Designing a minibinder against NusB

The target is NusB from Alphaproteobacteria, a transcription antitermination protein. The site is a largely helical surface where aromatic side chains lie among polar and charged ones, and the binder is a 94-residue miniprotein. All structures and outcomes here are expectations from computer modelling, and real binding may differ.

Target sequence: MKVKRNARLAAVQVIFQYYFSKSDINKIISDFSNLNEDSLKKKKYNSYDKKLFKKIVLGVCNNQNKIKLLIENNLSENWFYERVDPTMRSIISLGVYELSFCENTPHNVIIDEYVSIAGLFFNKTNTGFVNGILDTISKIIRENEGN

Starting binder sequence: DKKLFKRLAEAIYSSFEAEPDEILKALKEMQKVLNEIPGKKELKKQLKETIKKVEKGEDAEDSIKDARSGLISLVAEHGSDEAISIVARGLPVN

Structure prediction before any mutation:
Amino acid sequence: MKVKRNARLAAVQVIFQYYFSKSDINKIISDFSNLNEDSLKKKKYNSYDKKLFKKIVLGVCNNQNKIKLLIENNLSENWFYERVDPTMRSIISLGVYELSFCENTPHNVIIDEYVSIAGLFFNKTNTGFVNGILDTISKIIRENEGN
Amino acid sequence: DKKLFKRLAEAIYSSFEAEPDEILKALKEMQKVLNEIPGKKELKKQLKETIKKVEKGEDAEDSIKDARSGLISLVAEHGSDEAISIVARGLPVN
């Protein structure tokens, strides 16, 4: 589903900016929407699912503490949330949000999407880490899904 | 230096836009800017090795990703809001 993948990729951009800049999330979303309109005219950005985009971006922003706790509790002993690579942290946060709150999307679809997105930025070892942490968290929070 | 991290962000952005035959130019821009930043010996070494792989025609895809990730982290840590915005807009959309 290309429009949903594009929405998730766009969300990674926005969450990265939100996590590491001092800008307000609504300003970041507005600026992204304005730039995306210009990019569509130049065919740089394809169509994306705007409803999914807003849901997962605002979802991460509104649930940061729960998401951070889930990630921290499932990192190895010697790692801290703040030491996770900035792009990787953004990707994992969105994956955790969808696993926690997007019950109609199967967990394996969510994991596969964010591992695929991670592959654009990271080597195989690091995409394996994304798969591992999302799979572990999925088993904790979706134990009744039967996968 | 604000200007230095903005230039780094722009070089990172360009590397995501580069066609395969243009990637070497983008990597060398990153190196030029990185060399102006004090320290960062491991990141400088990593980027230098990546450039050598590309020059030799070796498969450098993972090495490019690793170097770029390190530079993105520098901008996230030290960059202005503008520099961070530039990097964010460059992240892949496909």

At the start, the binder's fourth helix runs past target Asp85, Pro86 and the stretch from Gly119 to Asn123. Its fifth helix lies across target Gln13, Phe16, Gln17 and Phe20. Each mutant changes the binder and is compared with the best design so far.

Q: Would K65I be a step backward for this binder?

A: Yes, predicted binding worsens. Binder Lys65, in the fourth helix, hydrogen-bonds to the backbone of target Gly119 and rests against Phe121 and Phe122. Isoleucine keeps only Phe122, a contact that binder Ser69 loses. The position probably needs lysine's reach and polar tip, so the starting design stays.

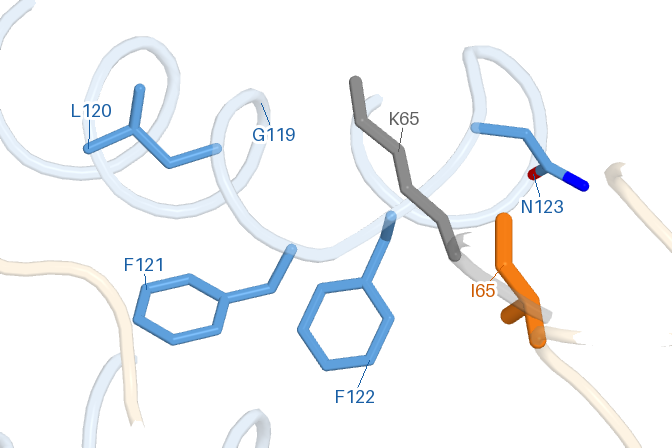
K65I beside target Gly119, Phe121 and Phe122, with the old side chain gray, the new one orange and target residues blue. These views use one predicted model apiece and draw its polar contacts as dashes; the discussion ignores those that don't recur across predictions.

Q: How would you characterise the impact of S73T on the bound state?

A: The modelled bound state is essentially unaltered. Binder Ser73, further along that helix, hydrogen-bonds to target Asp85 and touches Pro86. Threonine keeps only Pro86, and binder Ser69 leaves target Phe122. This hydrogen bond seems dispensable, and the change is not kept.

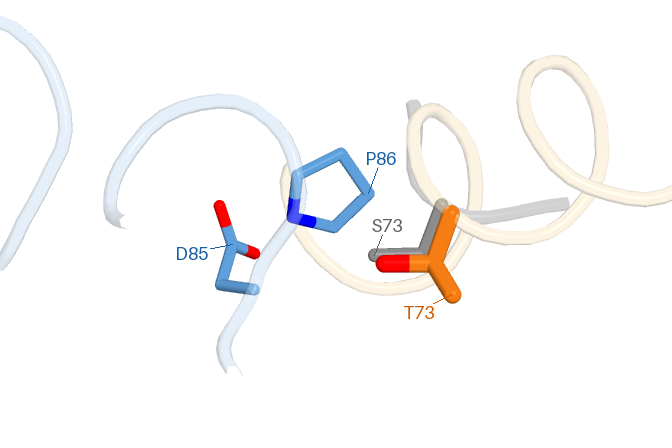
S73T with target Asp85 and Pro86.

Q: Is the S85K mutant predicted to bind the target more strongly?

A: Yes, it is predicted to bind more strongly. Binder Ser85, in the fifth helix, only grazes target Gln17. Lysine lies against Gln17 and Leu40 and forms a salt bridge with Asp38. Binder Ala88 and Arg89 also engage Gln17, and Tyr13 hydrogen-bonds to the backbone of target Leu40, while binder Ile84 and Arg89 give up Gln17 and Leu35 respectively. A long, positive side chain probably helps by reaching acidic groups that serine cannot. This becomes the best design so far.

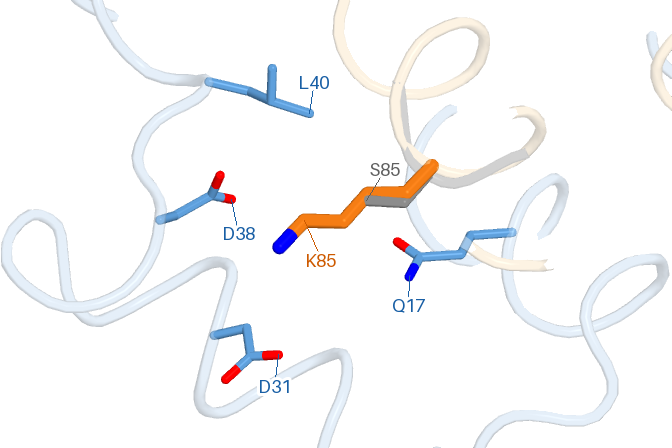
S85K with target Gln17, Asp31, Asp38 and Leu40.

Q: Would P92V set this binder back?

A: No, the prediction is more like standing still. Binder Pro92, at the end of the fifth helix, touches target Leu120 and Phe121, whereas valine meets Gln13 and Tyr45. Binder Lys85 gains a salt bridge with target Asp31, Leu91 reaches Thr87, and Arg89 trades Gln17 and Phe32 for Leu35. Binder Tyr13 loses its hydrogen bond. Gains and losses appear to cancel, and proline stays.

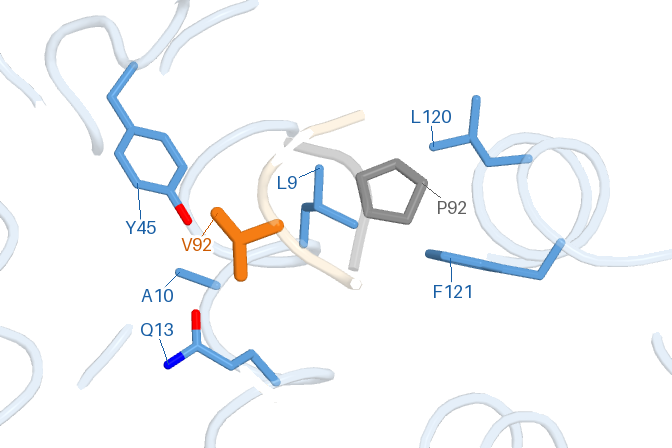
P92V with target Gln13, Tyr45, Leu120 and Phe121.

Q: What impact does R89K have on the bound state?

A: The bound state is predicted to be destabilised. Binder Arg89, in the fifth helix, hydrogen-bonds to target Gln17, pairs with Asp38 and touches Phe32 and Leu40. Lysine instead touches Leu35 and makes a backbone hydrogen bond with Lys44. Binder Ile84 regains Gln17 and Lys85 pairs with Asp31, but Ala88 loses target Phe16 and Gln17, and Tyr13 loses its hydrogen bond. Charge alone apparently cannot preserve this arrangement, so arginine stays.

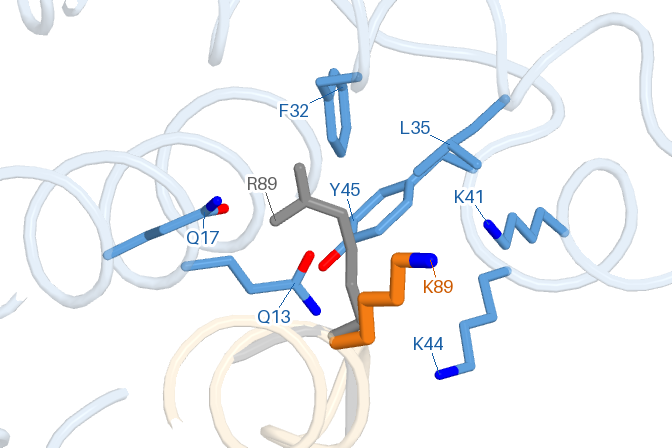
R89K with target Gln17, Phe32, Leu35 and Lys44.

Q: Is the P92G mutant expected to bind more strongly?

A: Yes, its computed binding is stronger. Glycine gives up proline's contacts with target Leu120 and Phe121 and only brushes Leu9 and Gln13. Binder Ala88 gains target Gln13, Lys85 pairs with Asp31 and Leu91 reaches Thr87, while Tyr13 and Arg89 lose their hydrogen bonds and Arg89 leaves Phe32. Valine produces most of these shifts too, so they cannot fully explain the gain. Glycine's small size and flexibility may let the helix end settle better. P92G joins S85K in the best design so far.

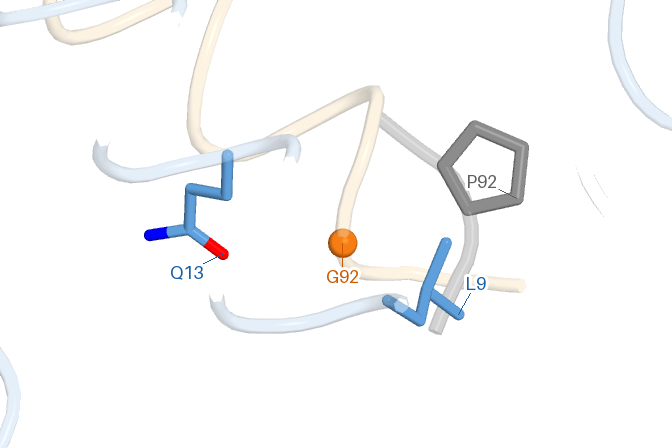
P92G with target Leu9 and Gln13, the old binder laid onto the new pose.

Q: Would R89Q be a step backward?

A: No, predicted binding holds about level. Binder Arg89 now rests only on target Leu35, and glutamine just skims Gln13, Leu35 and Tyr45. Arginine's earlier polar contacts are already gone, which may explain why replacing it now costs so little. The change is not kept.

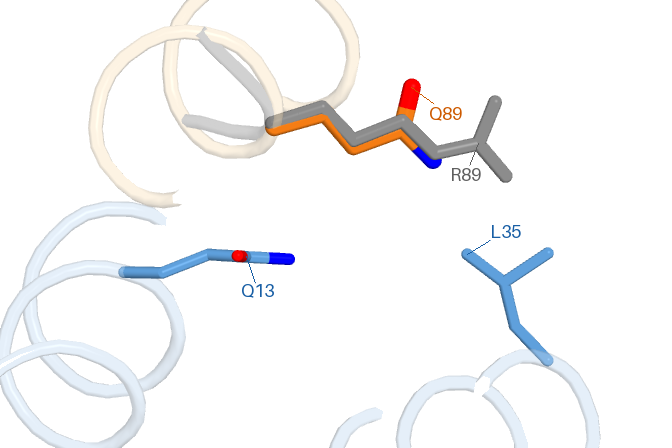
R89Q with target Gln13 and Leu35.

Q: How would you characterise the effect of L91W on the bound state?

A: The modelled bound state is greatly destabilised. Binder Leu91, late in the fifth helix, sits among target Phe16, Thr87 and Phe121. Tryptophan keeps these and adds Val12 and Gln13. Binder Ser69, Ser73 and Ala76 also gain contacts, while Ala88 loses target Gln17. The contacts do not explain so large a setback, though the bulky ring may strain a space suited to leucine. Leucine stays.

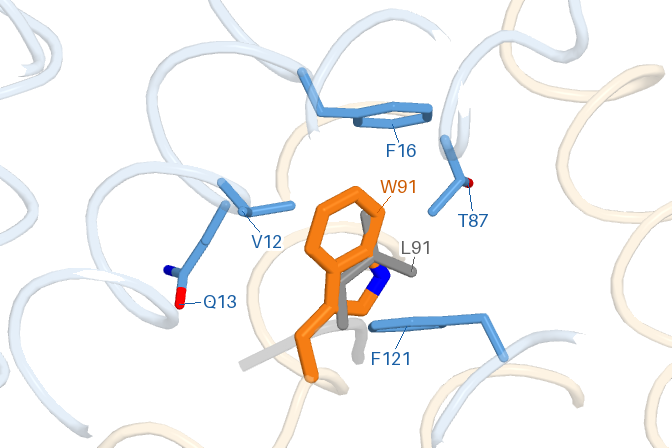
L91W with target Val12, Gln13, Phe16, Thr87 and Phe121.

Q: Is the Y13E mutant predicted to bind more strongly?

A: No, it comes out comparable. Binder Tyr13, in the first helix, has no lasting target contact at this stage, and neither does glutamate. The negative charge seems to find no partner, and the change is dropped.

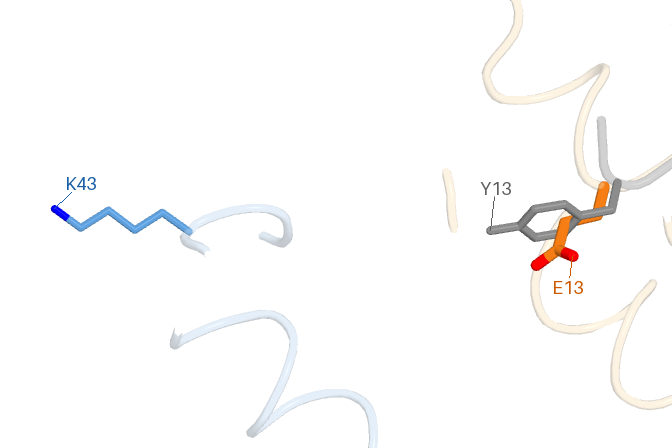
Y13E with target Lys43.

Q: Would A88L be a step backward for this binder?

A: Yes, predicted binding worsens sharply. Binder Ala88, in the fifth helix, fits against target Gln13, Phe16 and Gln17. With leucine the model cannot place the binder reliably, so its contacts are unknown. There is probably room for little more than a methyl group, and alanine stays.

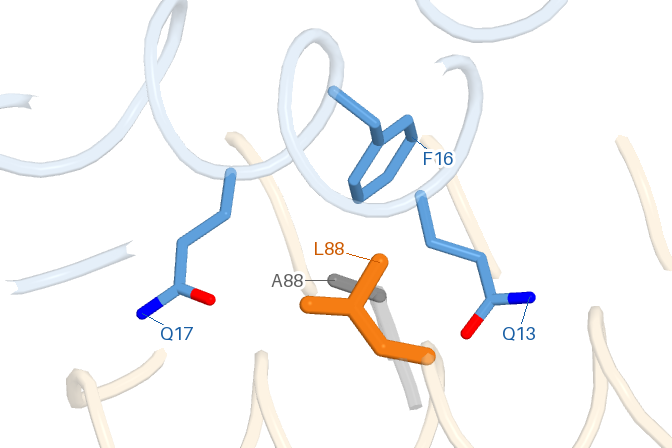
A88L with target Gln13, Phe16 and Gln17.

Q: What does D81E do to the bound state?

A: The computed bound state is about as stable as before. Binder Asp81, early in the fifth helix, touches target Ser21 and Lys22 and hydrogen-bonds to the Lys22 backbone. The longer glutamate bonds to Ser23 instead, and binder Ala76 gains target Phe16. This loop seems to accept either acid, and aspartate stays.

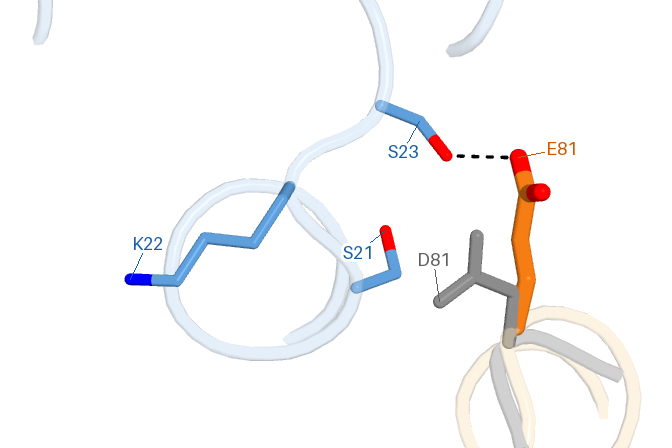
D81E with target Ser21, Lys22 and Ser23.

Q: Is the F16M mutant expected to bind more strongly?

A: No, the prediction is much the same. The binder's own Phe16, in its first helix, touches target Phe121. Methionine makes no lasting contact, and binder Ala88 loses target Gln13. The aromatic pairing appears to contribute little, and the change is not carried forward.

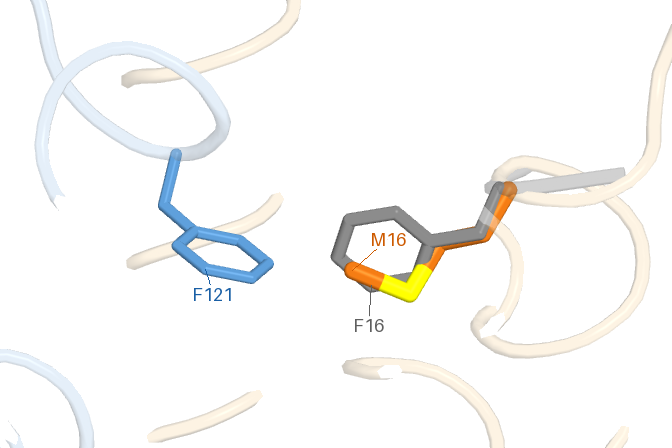
Binder change F16M with target Phe121.

Q: Would V93H set the binder back?

A: No, in the model it stands still. Near the end of the binder chain, neither Val93 nor histidine holds a steady contact with the target, which probably explains the indifference. Valine stays.

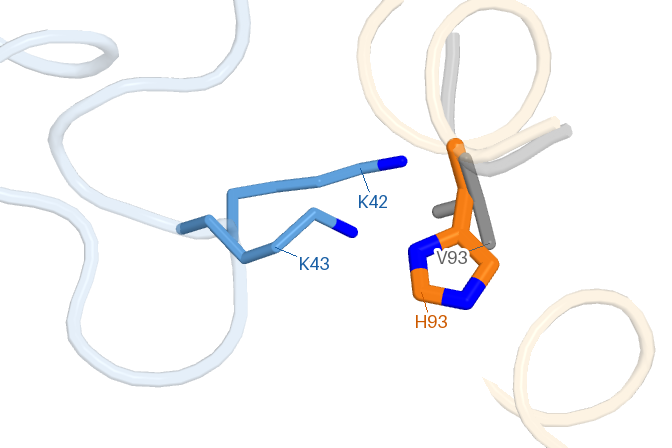
V93H with target Lys42 and Lys43.

Q: How would you describe the impact of Y13F on the bound state?

A: Its predicted stability hardly moves. Unlike binder Tyr13, phenylalanine rests on target Leu40, and binder Ser73 regains its hydrogen bond to Asp85. With glutamate also tolerated, position 13 looks peripheral. The change is not kept.

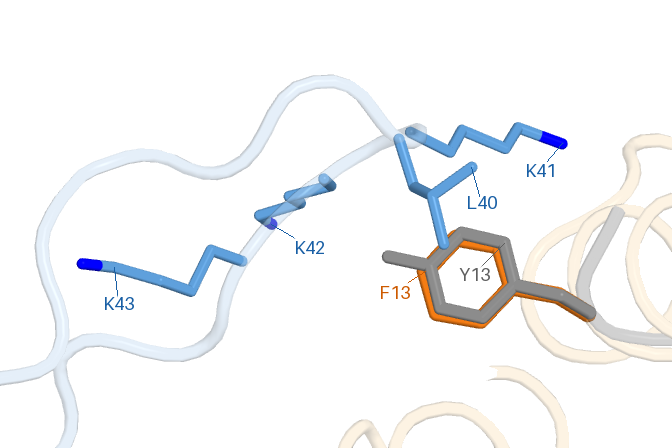
Y13F with target Leu40 and Lys41 to Lys43.

Q: Is the V87K mutant predicted to bind more strongly?

A: No, it is predicted to bind far more weakly. Binder Val87, in the fifth helix, lies against target Phe16. With lysine, no trustworthy bound arrangement emerges. Burying a long, charged side chain beside that aromatic ring is probably costly, so valine stays.

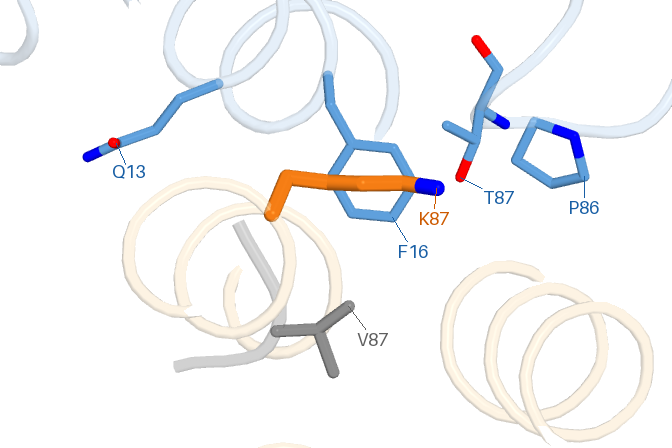
V87K laid onto the earlier design's pose, with target Gln13, Phe16, Pro86 and Thr87.

Q: Would D62A be a step backward?

A: No, expected binding is about the same. Binder Asp62, in the fourth helix, touches target Asn123. Alanine engages it through a backbone hydrogen bond, and binder Ser73 again bonds to target Asp85. The acidic group seems unnecessary, and the change is not kept.

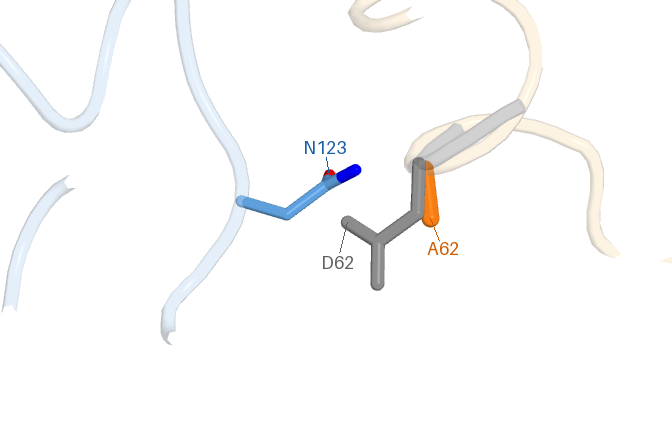
D62A with target Asn123.

The best design overall is S85K+P92G. It is predicted to bind far better than the starting design, and its interface is modelled with confidence.

Final binder sequence: DKKLFKRLAEAIYSSFEAEPDEILKALKEMQKVLNEIPGKKELKKQLKETIKKVEKGEDAEDSIKDARSGLISLVAEHGSDEAIKIVARGLGVN

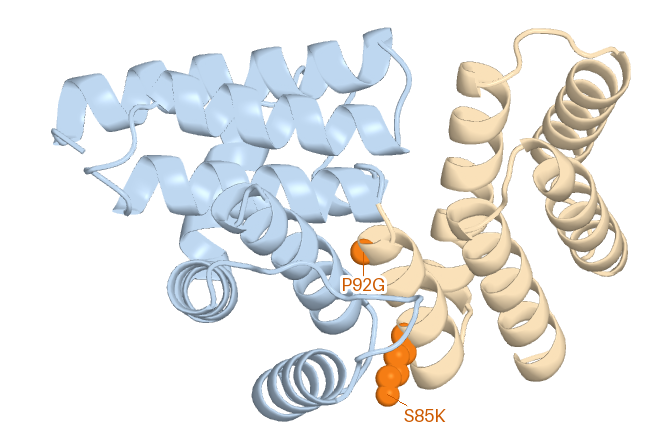
The whole final complex, with the target pale blue, the binder pale orange and side chains that differ from the start as orange spheres.

The predictions favor a compact, nonpolar face around target Phe16, supplied by binder Ile72, Ile84, Val87, Ala88 and Leu91. Position 87 suits a small hydrophobe, 88 a very small side chain and 91 a medium aliphatic one. Around this core, they favor lysine at binder position 65 to reach the backbone of target Gly119, lysine at 85 to meet Asp31 or Asp38, and glycine at 92.

Binder positions 13, 16, 62, 73, 81 and 93 tolerate the changes tried, while the value of Arg89 seems to depend on its surroundings. The things to avoid, according to the predictions, are extra bulk at 88 or 91, a long charged side chain at 87 and a short nonpolar one at 65.